The target is a ComF family protein from Micrococcales: MRRRIDIGGLIDLALPRACAGCGLPGPSVCPDCVEDIAATTFAGGPKPILPWPAPRGLGPVCTAGAYSGALASVIAGHKDAGRDDVRSLLALLLARAIRAARVPPDAVVVGLPSSPAATRRRGDAPVARLVAHAAAAGQLPAIDALRVSGRVRDAVGLSSAQRARNISGVMRASRDVAGQVVVLADDIVTTGATMREAVRAIEAAGGVVVARAAIAATPRRFREEQGESLHNGTEVS

The starting design is a 71-residue minibinder: MTKEEAKKFIKELLKIIKERPPDEISSEFYSTAYFLLKLLKKDNKDIDPEIAKNYDEIKKIYEDYKKKKKK

Predicted complex (target, then binder):
């Protein structure tokens, strides 16, 4: 802890903030990183994106932008490094993605669960808090209804098929979702394997998933390397 | 968030910023308000005059906050 100075404005000097985007001293997200994040959001706002390689039966995920640059750093800081001071910015992005999914006004928002290990280490569930803030900003209720009930192994080095098998059946949904119209929400969508498992668990508990939303989707390396565009990442109108 | 919902959210944020002493406003609120207005400006070429006024006001508060942090 830095020394305490009993002079008003010097409290800010004793407790400096670092930008979650670039690490330089400044606000929680400095103006340059705000500009970078705005540039990585999709033109015209959030849009439906099909994850790639998409799990069978998983529909589009309404997503605000690409998981890159300052946005990736801010999401990682919130998720892994206790940067709760960026939650409102991320919640705004997630709320916009949820709105773009055009869900019924009686929908409830359900966030994807954190791993049990991350929750125990941190003492909270940062994605759950993020989803609650995003739901409130969109004037929808949130239910913390999904839990991981089995061990989920580290997916590093696994193929997309191996990741899907590793996650299948590991989630359980609370009975609170029975009869509810659900929009699923998460911070990042990659292959969509965890999102598909969340759909299965909600439906097994009697809920109806009508939409999926995320802040960011990971860039697709195959698209860039092979010149393929996922133009069939079909926009739902 | 619809355009009308975004206007309501911006008004509530600006009200909170104006009602607090400048040194009590968290940098989270500054960053979030600035970002929201940046997105609205990016998404809407013909910005609603109320949004444009609120954008300029929050930008000024944010720039003044940034100057104080450099001292």
């Amino acid at each position: 802890m830095r020394r305490r100075i009993d002079i008003g404005g010097l409290i800010d000097l004793a407790l400096p903030r670092a930008c979650a985007g670039c690490g330089l001293p400044g606000p929680s997200v400095c103006p340059d990183c705000v500009e970078d994040i705005a540039a990585t959001t999709f033109a015209g706002g959030p849009k439906p994106i099909l994850p790639w390689p998409a799990p069978r039966g998983l529909g589009p995920v309404c997503t605000a932008g690409a998981y890159s640059g300052a946005l990736a750093s801010v999401i990682a800081g919130h998720k892994d490094a206790g940067r709760d001071d960026v939650r409102s910015l991320l919640a705004l992005l997630l709320a916009r993605a949820i709105r773009a999914a055009r869900v019924p006004p009686d929908a409830v928002v359900v966030g994807l669960p954190s791993s049990p290990a991350a929750t125990r280490r941190r003492g909270d569930a940062p994605v759950a808090r993020l989803v609650a803030h995003a739901a409130a900003a969109g004037q929808l209720p949130a239910i913390d209804a999904l839990r991981v009930s089995g061990r989920v192994r580290d997916a590093v080095g696994l193929s997309s098929a191996q990741r899907a098998r590793n996650i299948s059946g590991v989630m359980r949904a609370s009975r609170d979702v029975a009869g509810q119209v659900v929009v699923l929400a998460d911070d990042i969508v990659t292959t969509g394997a965890t999102m598909r498992e969340a759909v299965r668990a909600i439906e097994a508990a009697g809920g109806v998933v009508v939409a999926r939303a995320a802040i960011a989707a990971t860039p697709r390396r195959f698209r860039e390397e092979q010149g393929e565009s996922l133009h069939n990442g079909t926009e739902v109108s | 968030m619809t355009k009308e919902e975004a206007k309501k959210f911006i008004k509530e944020l600006l009200k909170i910023i104006k009602e607090r002493p400048p040194d009590e406003i968290s940098s989270e609120f500054y960053s979030t308000a600035y970002f929201l207005l940046k997105l609205l400006k990016k998404d809407n070429k013909d910005i609603d005059p109320e949004i444009a006024k609120n954008y300029d006001e929050i930008k000024k508060i944010y720039e003044d906050y940034k100057k104080k942090k450099k001292k």

The site on the target takes in helical residues from Pro31 to Ala39 and from Arg87 to Arg99, along with loop residues such as Arg17, Pro27, Ser28, Thr41 and Asp85. Every structure and outcome here comes from computation, not from an assay. The starting design has no reliable predicted position on the target.

## Variant 1: position 62

With Tyr62Thr in place, the target is predicted to be engaged about as well as by the starting design. The small threonine, in the binder's third helix, only grazes target Pro31, and there are no dependable earlier contacts to compare it with. Tyr62 stays.

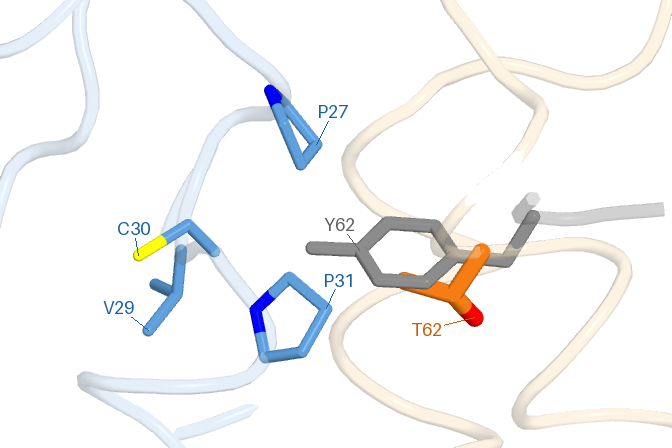
Tyr62Thr near target Pro27, Val29, Cys30 and Pro31, with the old side chain in gray, the new one in orange and target residues in blue. In every panel, a dashed line is a polar contact in that particular model; the discussion ignores those that don't recur across predictions.

## Variant 2: positions 43 and 66

With Asp43Glu + Lys66Trp, the binder is predicted to outbind the starting design. Glu43, in the second helix, forms a salt bridge with target Arg96, while Trp66, in the third, rests against target Gly26 and Pro27. Glutamate reaches farther than aspartate, and aromatic rings pair well with proline, so either could be responsible. Both are kept, making this the best design so far.

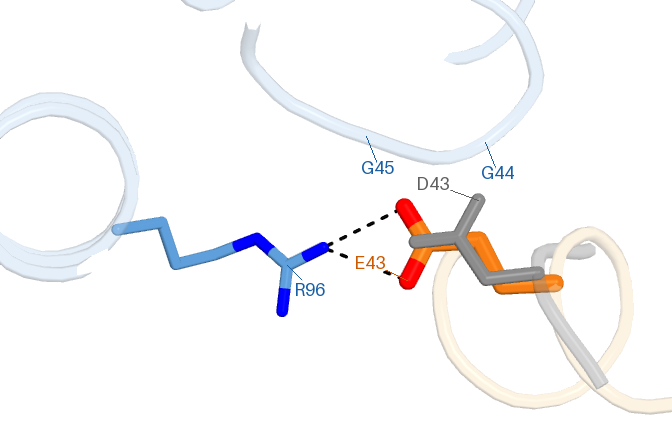
Asp43Glu with target Gly44, Gly45 and Arg96.

## Variant 3: position 38

Lys38Arg against the best design so far is roughly a tie in predicted binding. Both side chains lie against target Glu35 and Ala38 and form a salt bridge with that glutamate. Arginine also touches target Val34, to no clear benefit. Either positive residue seems to serve, and Lys38 remains.

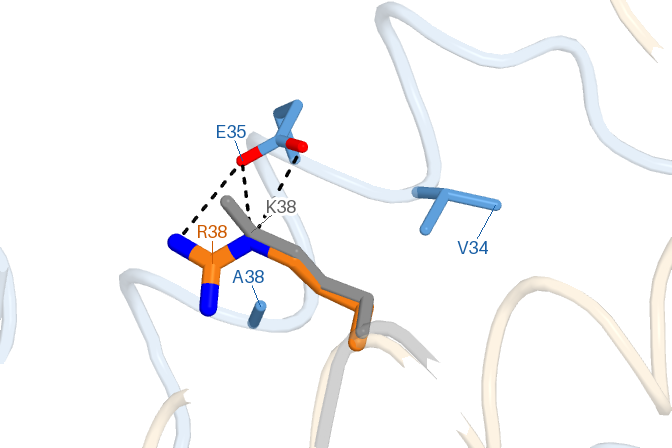
Lys38Arg with target Val34, Glu35 and Ala38.

## Variant 4: positions 8, 27 and 70

Given Lys8Ala + Ser27Gln + Lys70Arg, the model expects diminished binding, and it no longer places the binder with confidence. Neither lysine had much contact with the target. Ser27, in the second helix, sat against target Pro27 and hydrogen-bonded to target Ser28 and, through its backbone, Asp12. A longer glutamine may not fit there, though the three substitutions cannot be separated. None is kept.

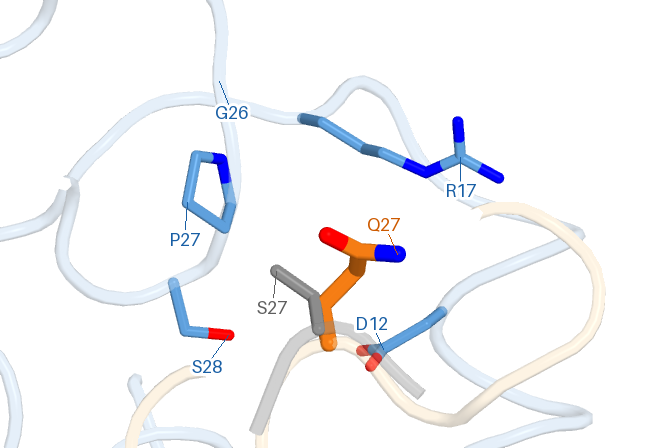
Ser27Gln with target Asp12, Arg17, Gly26, Pro27 and Ser28.

## Variant 5: position 35

The Phe35Asn variant should, by prediction, bind far less tightly than the best design so far. Phe35 projects from the second helix into a hydrophobic patch made of target Val34, Ile37, Ala38, Leu89, Leu92 and Leu93. With asparagine, no dependable binding mode emerges, probably because a small polar amide covers this greasy surface poorly. Phe35 is retained.

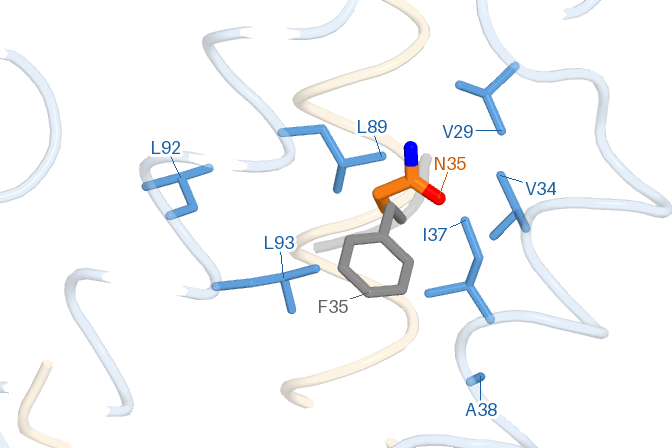
Phe35Asn with target Val29, Val34, Ile37, Ala38, Leu89, Leu92 and Leu93.

## Variant 6: positions 23 and 63

With Asp23Asn + Glu63Met in place, the modelled target is engaged about as well as by the best design so far. Loop residue 23 gives up a faint touch on target Leu13, while Met63 settles against target Pro31, which glutamate only brushed. Both positions seem peripheral, and neither substitution is adopted.

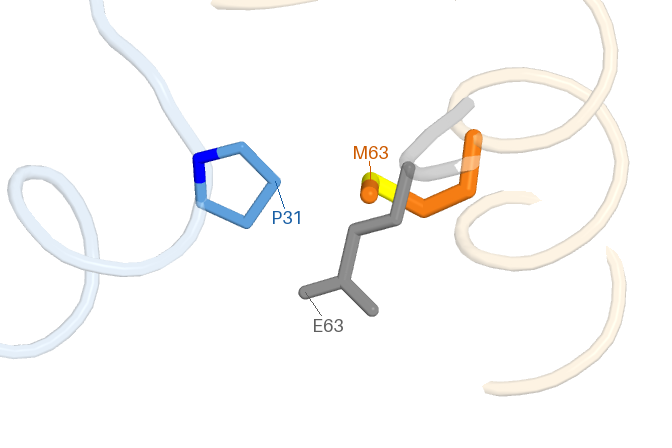
Glu63Met beside target Pro31.

## Variant 7: positions 27 and 28

With Ser27Asp + Glu28Asn, the binder is expected to underperform the best design so far. The model cannot settle on a placement, leaving no trace of the hydrogen bonds from Ser27 to target Ser28 or from Glu28 to the side chain and backbone of target Ser88. Aspartate may crowd the serine's spot, or asparagine may be too short to replace glutamate. The pair is dropped.

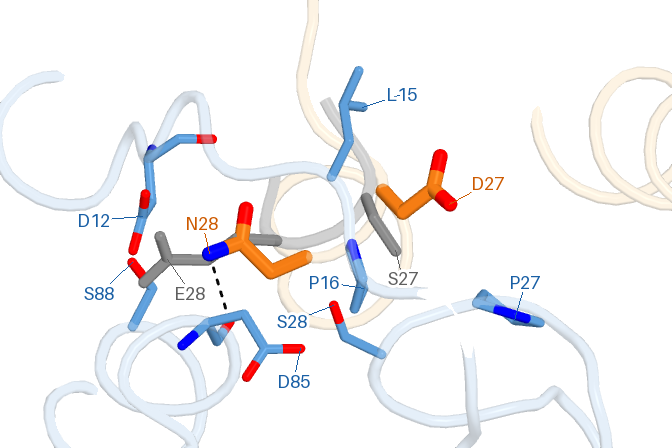
Ser27Asp + Glu28Asn with target Asp12, Leu15, Pro16, Pro27, Ser28, Asp85 and Ser88.

## Variant 8: position 35

For Phe35Leu against the best design so far, the advantage in predicted binding goes to the variant. Leucine touches the same hydrophobic residues as phenylalanine did. Nearby, binder Thr32 gains contact with target Leu89 and Leu92, and binder Leu39 with target Ala38. A more compact hydrophobe may let the helix seat more closely. Leu35 is carried forward.

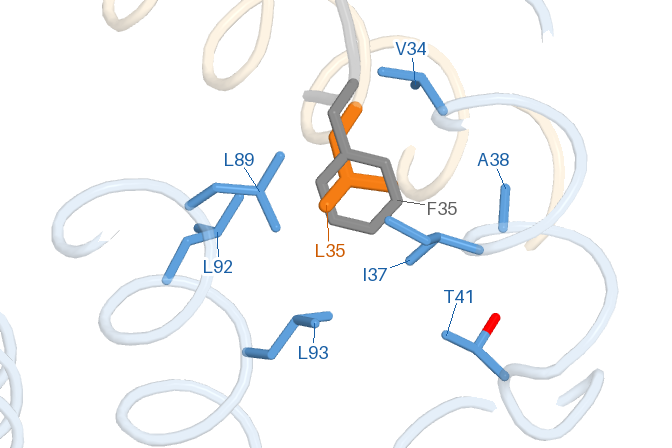
Phe35Leu with target Val34, Ile37, Ala38, Thr41, Leu89, Leu92 and Leu93.

## Variant 9: positions 24, 28 and 71

Given Glu24Pro + Glu28Gln + Lys71Gln, the model expects greatly improved binding. Glu24 had no stable contact, whereas Pro24 leans on target Arg17 and makes a backbone hydrogen bond to target Ser28. Proline also suits the start of a helix, where it sits. Gln28 keeps glutamate's length, sheds a negative charge beside target Asp85, and hydrogen-bonds to the backbone of target Arg87 and Ser88. Position 71 stays out of the interface.

The binder also shifts. Its Met1 now meets target Leu92 and Arg96, and its Glu5 pairs with target Arg99, while its Lys59 loses a salt bridge to target Glu35 and its Tyr62 leaves target Pro27 and Val29. No single substitution can be credited, and all three join the best design so far.

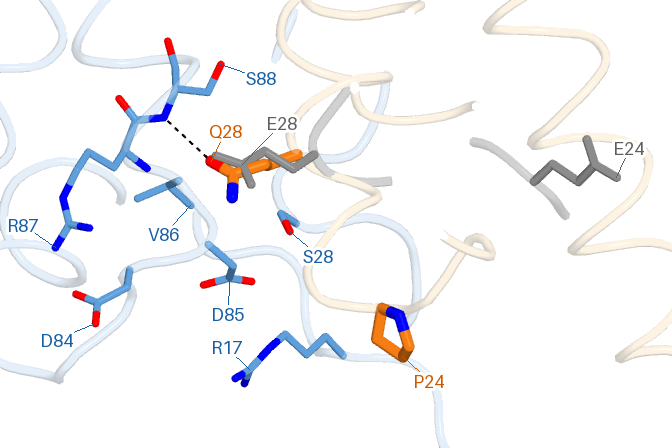
Glu24Pro + Glu28Gln with target Arg17, Ser28, Asp84, Asp85, Val86, Arg87 and Ser88.

## Variant 10: position 39

The Leu39Phe variant is predicted to bind less tightly than the best design so far. Leucine fits against target Ala38, Thr41 and Arg96. Phenylalanine trades Ala38 for Leu93, and binder Lys42, one helical turn away, loses its hydrogen bonds to target Thr41. The ring may be too bulky here, so Leu39 stays.

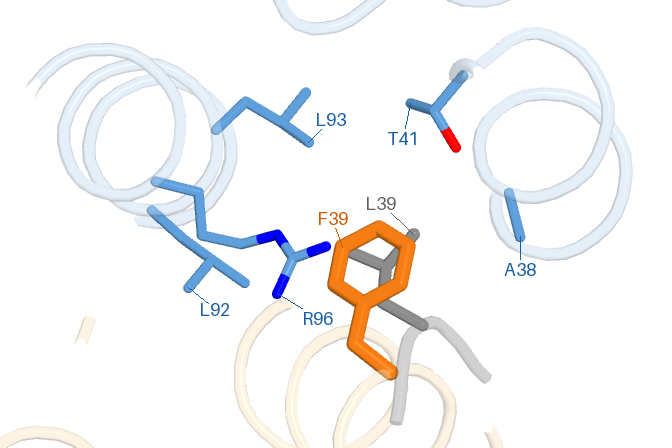
Leu39Phe with target Ala38, Thr41, Leu92, Leu93 and Arg96.

## Variant 11: positions 1, 5 and 8

With Met1Asp + Glu5Asp + Lys8Leu in place, the target is predicted to be engaged less well than by the best design so far. Asp1 gives up methionine's packing against target Leu92 and Arg96 and only skims Arg99. Asp5 preserves the salt bridge to target Arg99, and Leu8 gains a firmer contact with target Gln139. Binder Lys38 also loses its salt bridge to target Glu35. The lost nonpolar contact at the N-terminus is one plausible cause, and the set is discarded.

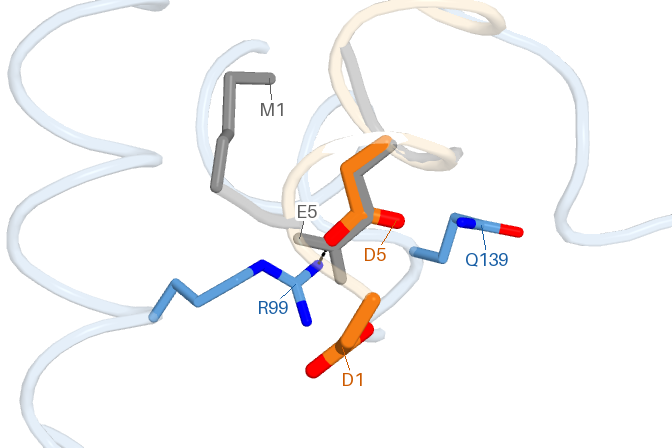
Met1Asp + Glu5Asp with target Arg99 and Gln139, the old binder overlaid on the new pose.

## Variant 12: positions 35 and 42

With Leu35Ala + Lys42Leu, the modelled binder falls far short of the best design so far. Alanine reaches only Val34 of the target's hydrophobic patch. Leu42 makes no lasting contact, where lysine hydrogen-bonded to target Ala38 and Thr41. The binder moves, and its Met1 and Glu5 lose their partners. Underfilling the patch would agree with the asparagine result, but losing the lysine may matter too. Neither substitution is kept.

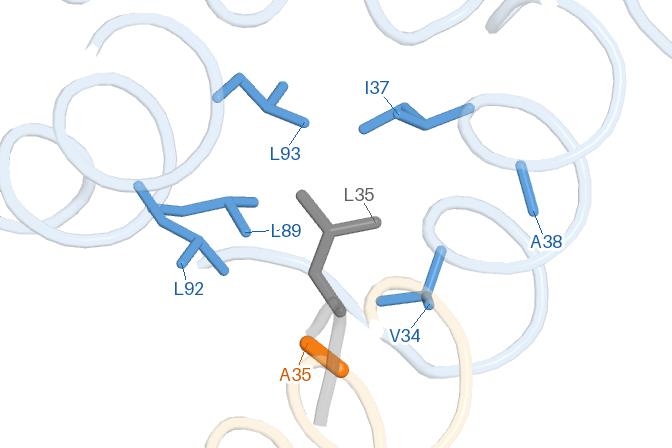
Leu35Ala with target Val34, Ile37, Ala38, Leu89, Leu92 and Leu93.

## Variant 13: positions 5 and 24

Between Glu5Leu + Pro24Val and the best design so far, predicted binding favors the latter. Leu5 touches target Gln139 but cannot form the salt bridge with Arg99. Val24 contacts target Leu15 and Arg17, yet the backbone hydrogen bond to Ser28 is gone. The new nonpolar contacts apparently do not repay the polar ones lost, and Glu5 and Pro24 remain.

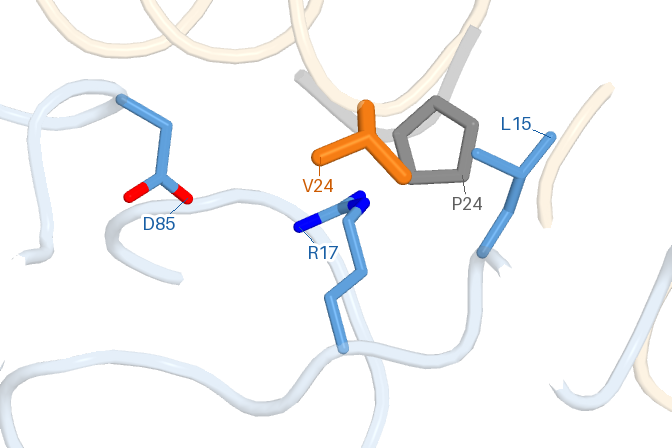
Pro24Val with target Leu15, Arg17 and Asp85.

## Variant 14: position 36

Given Leu36Thr, the model expects sharply diminished binding. Leu36 rests on target Leu92, which threonine hardly reaches. Binder Met1 and Phe9 lose their hold on Leu92 as well, and Met1 also leaves target Arg96. This suggests that Leu36 supports a whole hydrophobic cluster, bringing the first helix to the target. The leucine is retained.

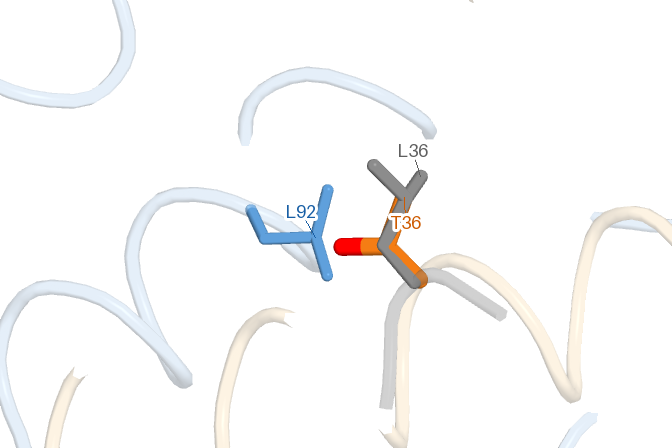
Leu36Thr beside target Leu92.

## Variant 15: position 28

The Gln28Asp variant is expected to bind far less tightly than the best design so far. The contacts explain little of this: aspartate keeps the hydrogen bonds to the backbone of target Arg87 and Ser88 and even adds interactions with Val86 and Ser88, although binder Ile25 leaves target Asp85. A negative charge on a short side chain may be awkward near target Asp84 and Asp85. Gln28 stays.

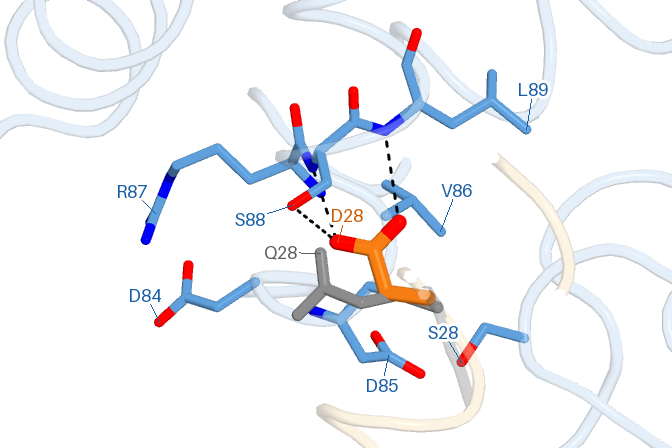
Gln28Asp with target Ser28, Asp84, Asp85, Val86, Arg87, Ser88 and Leu89.

## What this target wants

The best design overall is variant 9, which carries Glu24Pro + Glu28Gln + Phe35Leu + Asp43Glu + Lys66Trp + Lys71Gln. It has a confidently modelled interface and is predicted to bind far better than the start.

Its sequence is: MTKEEAKKFIKELLKIIKERPPDPISSQFYSTAYLLLKLLKKENKDIDPEIAKNYDEIKKIYEDYWKKKKQ

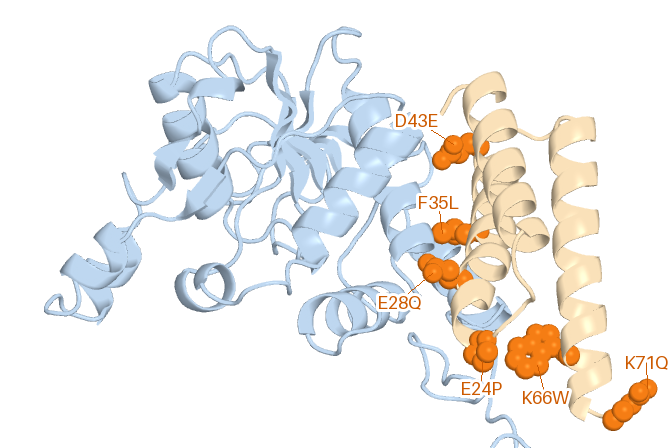
The final complex, with the target in pale blue, the binder in pale orange and side chains that differ from the start as orange spheres.

The predictions favor a binder whose second helix lays leucines at positions 35, 36 and 39 across the target's hydrophobic surface, with Met1 and Phe9 joining in around target Leu92. Size matters: leucine is preferred to phenylalanine at both 35 and 39, while the smaller or polar replacements tried at 35 and 36 come with large predicted losses.

Around that core, the favored designs match the target's charges, with binder Glu5 facing Arg99, Glu43 facing Arg96, and lysine or arginine at 38 facing Glu35. Binder Lys42 hydrogen-bonds to target Thr41, and Trp66 covers target Pro27. At the start of the second helix, the preferred combination is Pro24, a small Ser27 and a neutral Gln28, which hydrogen-bond to the target's Ser28 loop and the backbone at Arg87 and Ser88. The model argues against aspartate at 28, and against assuming that extra contacts mean a better design.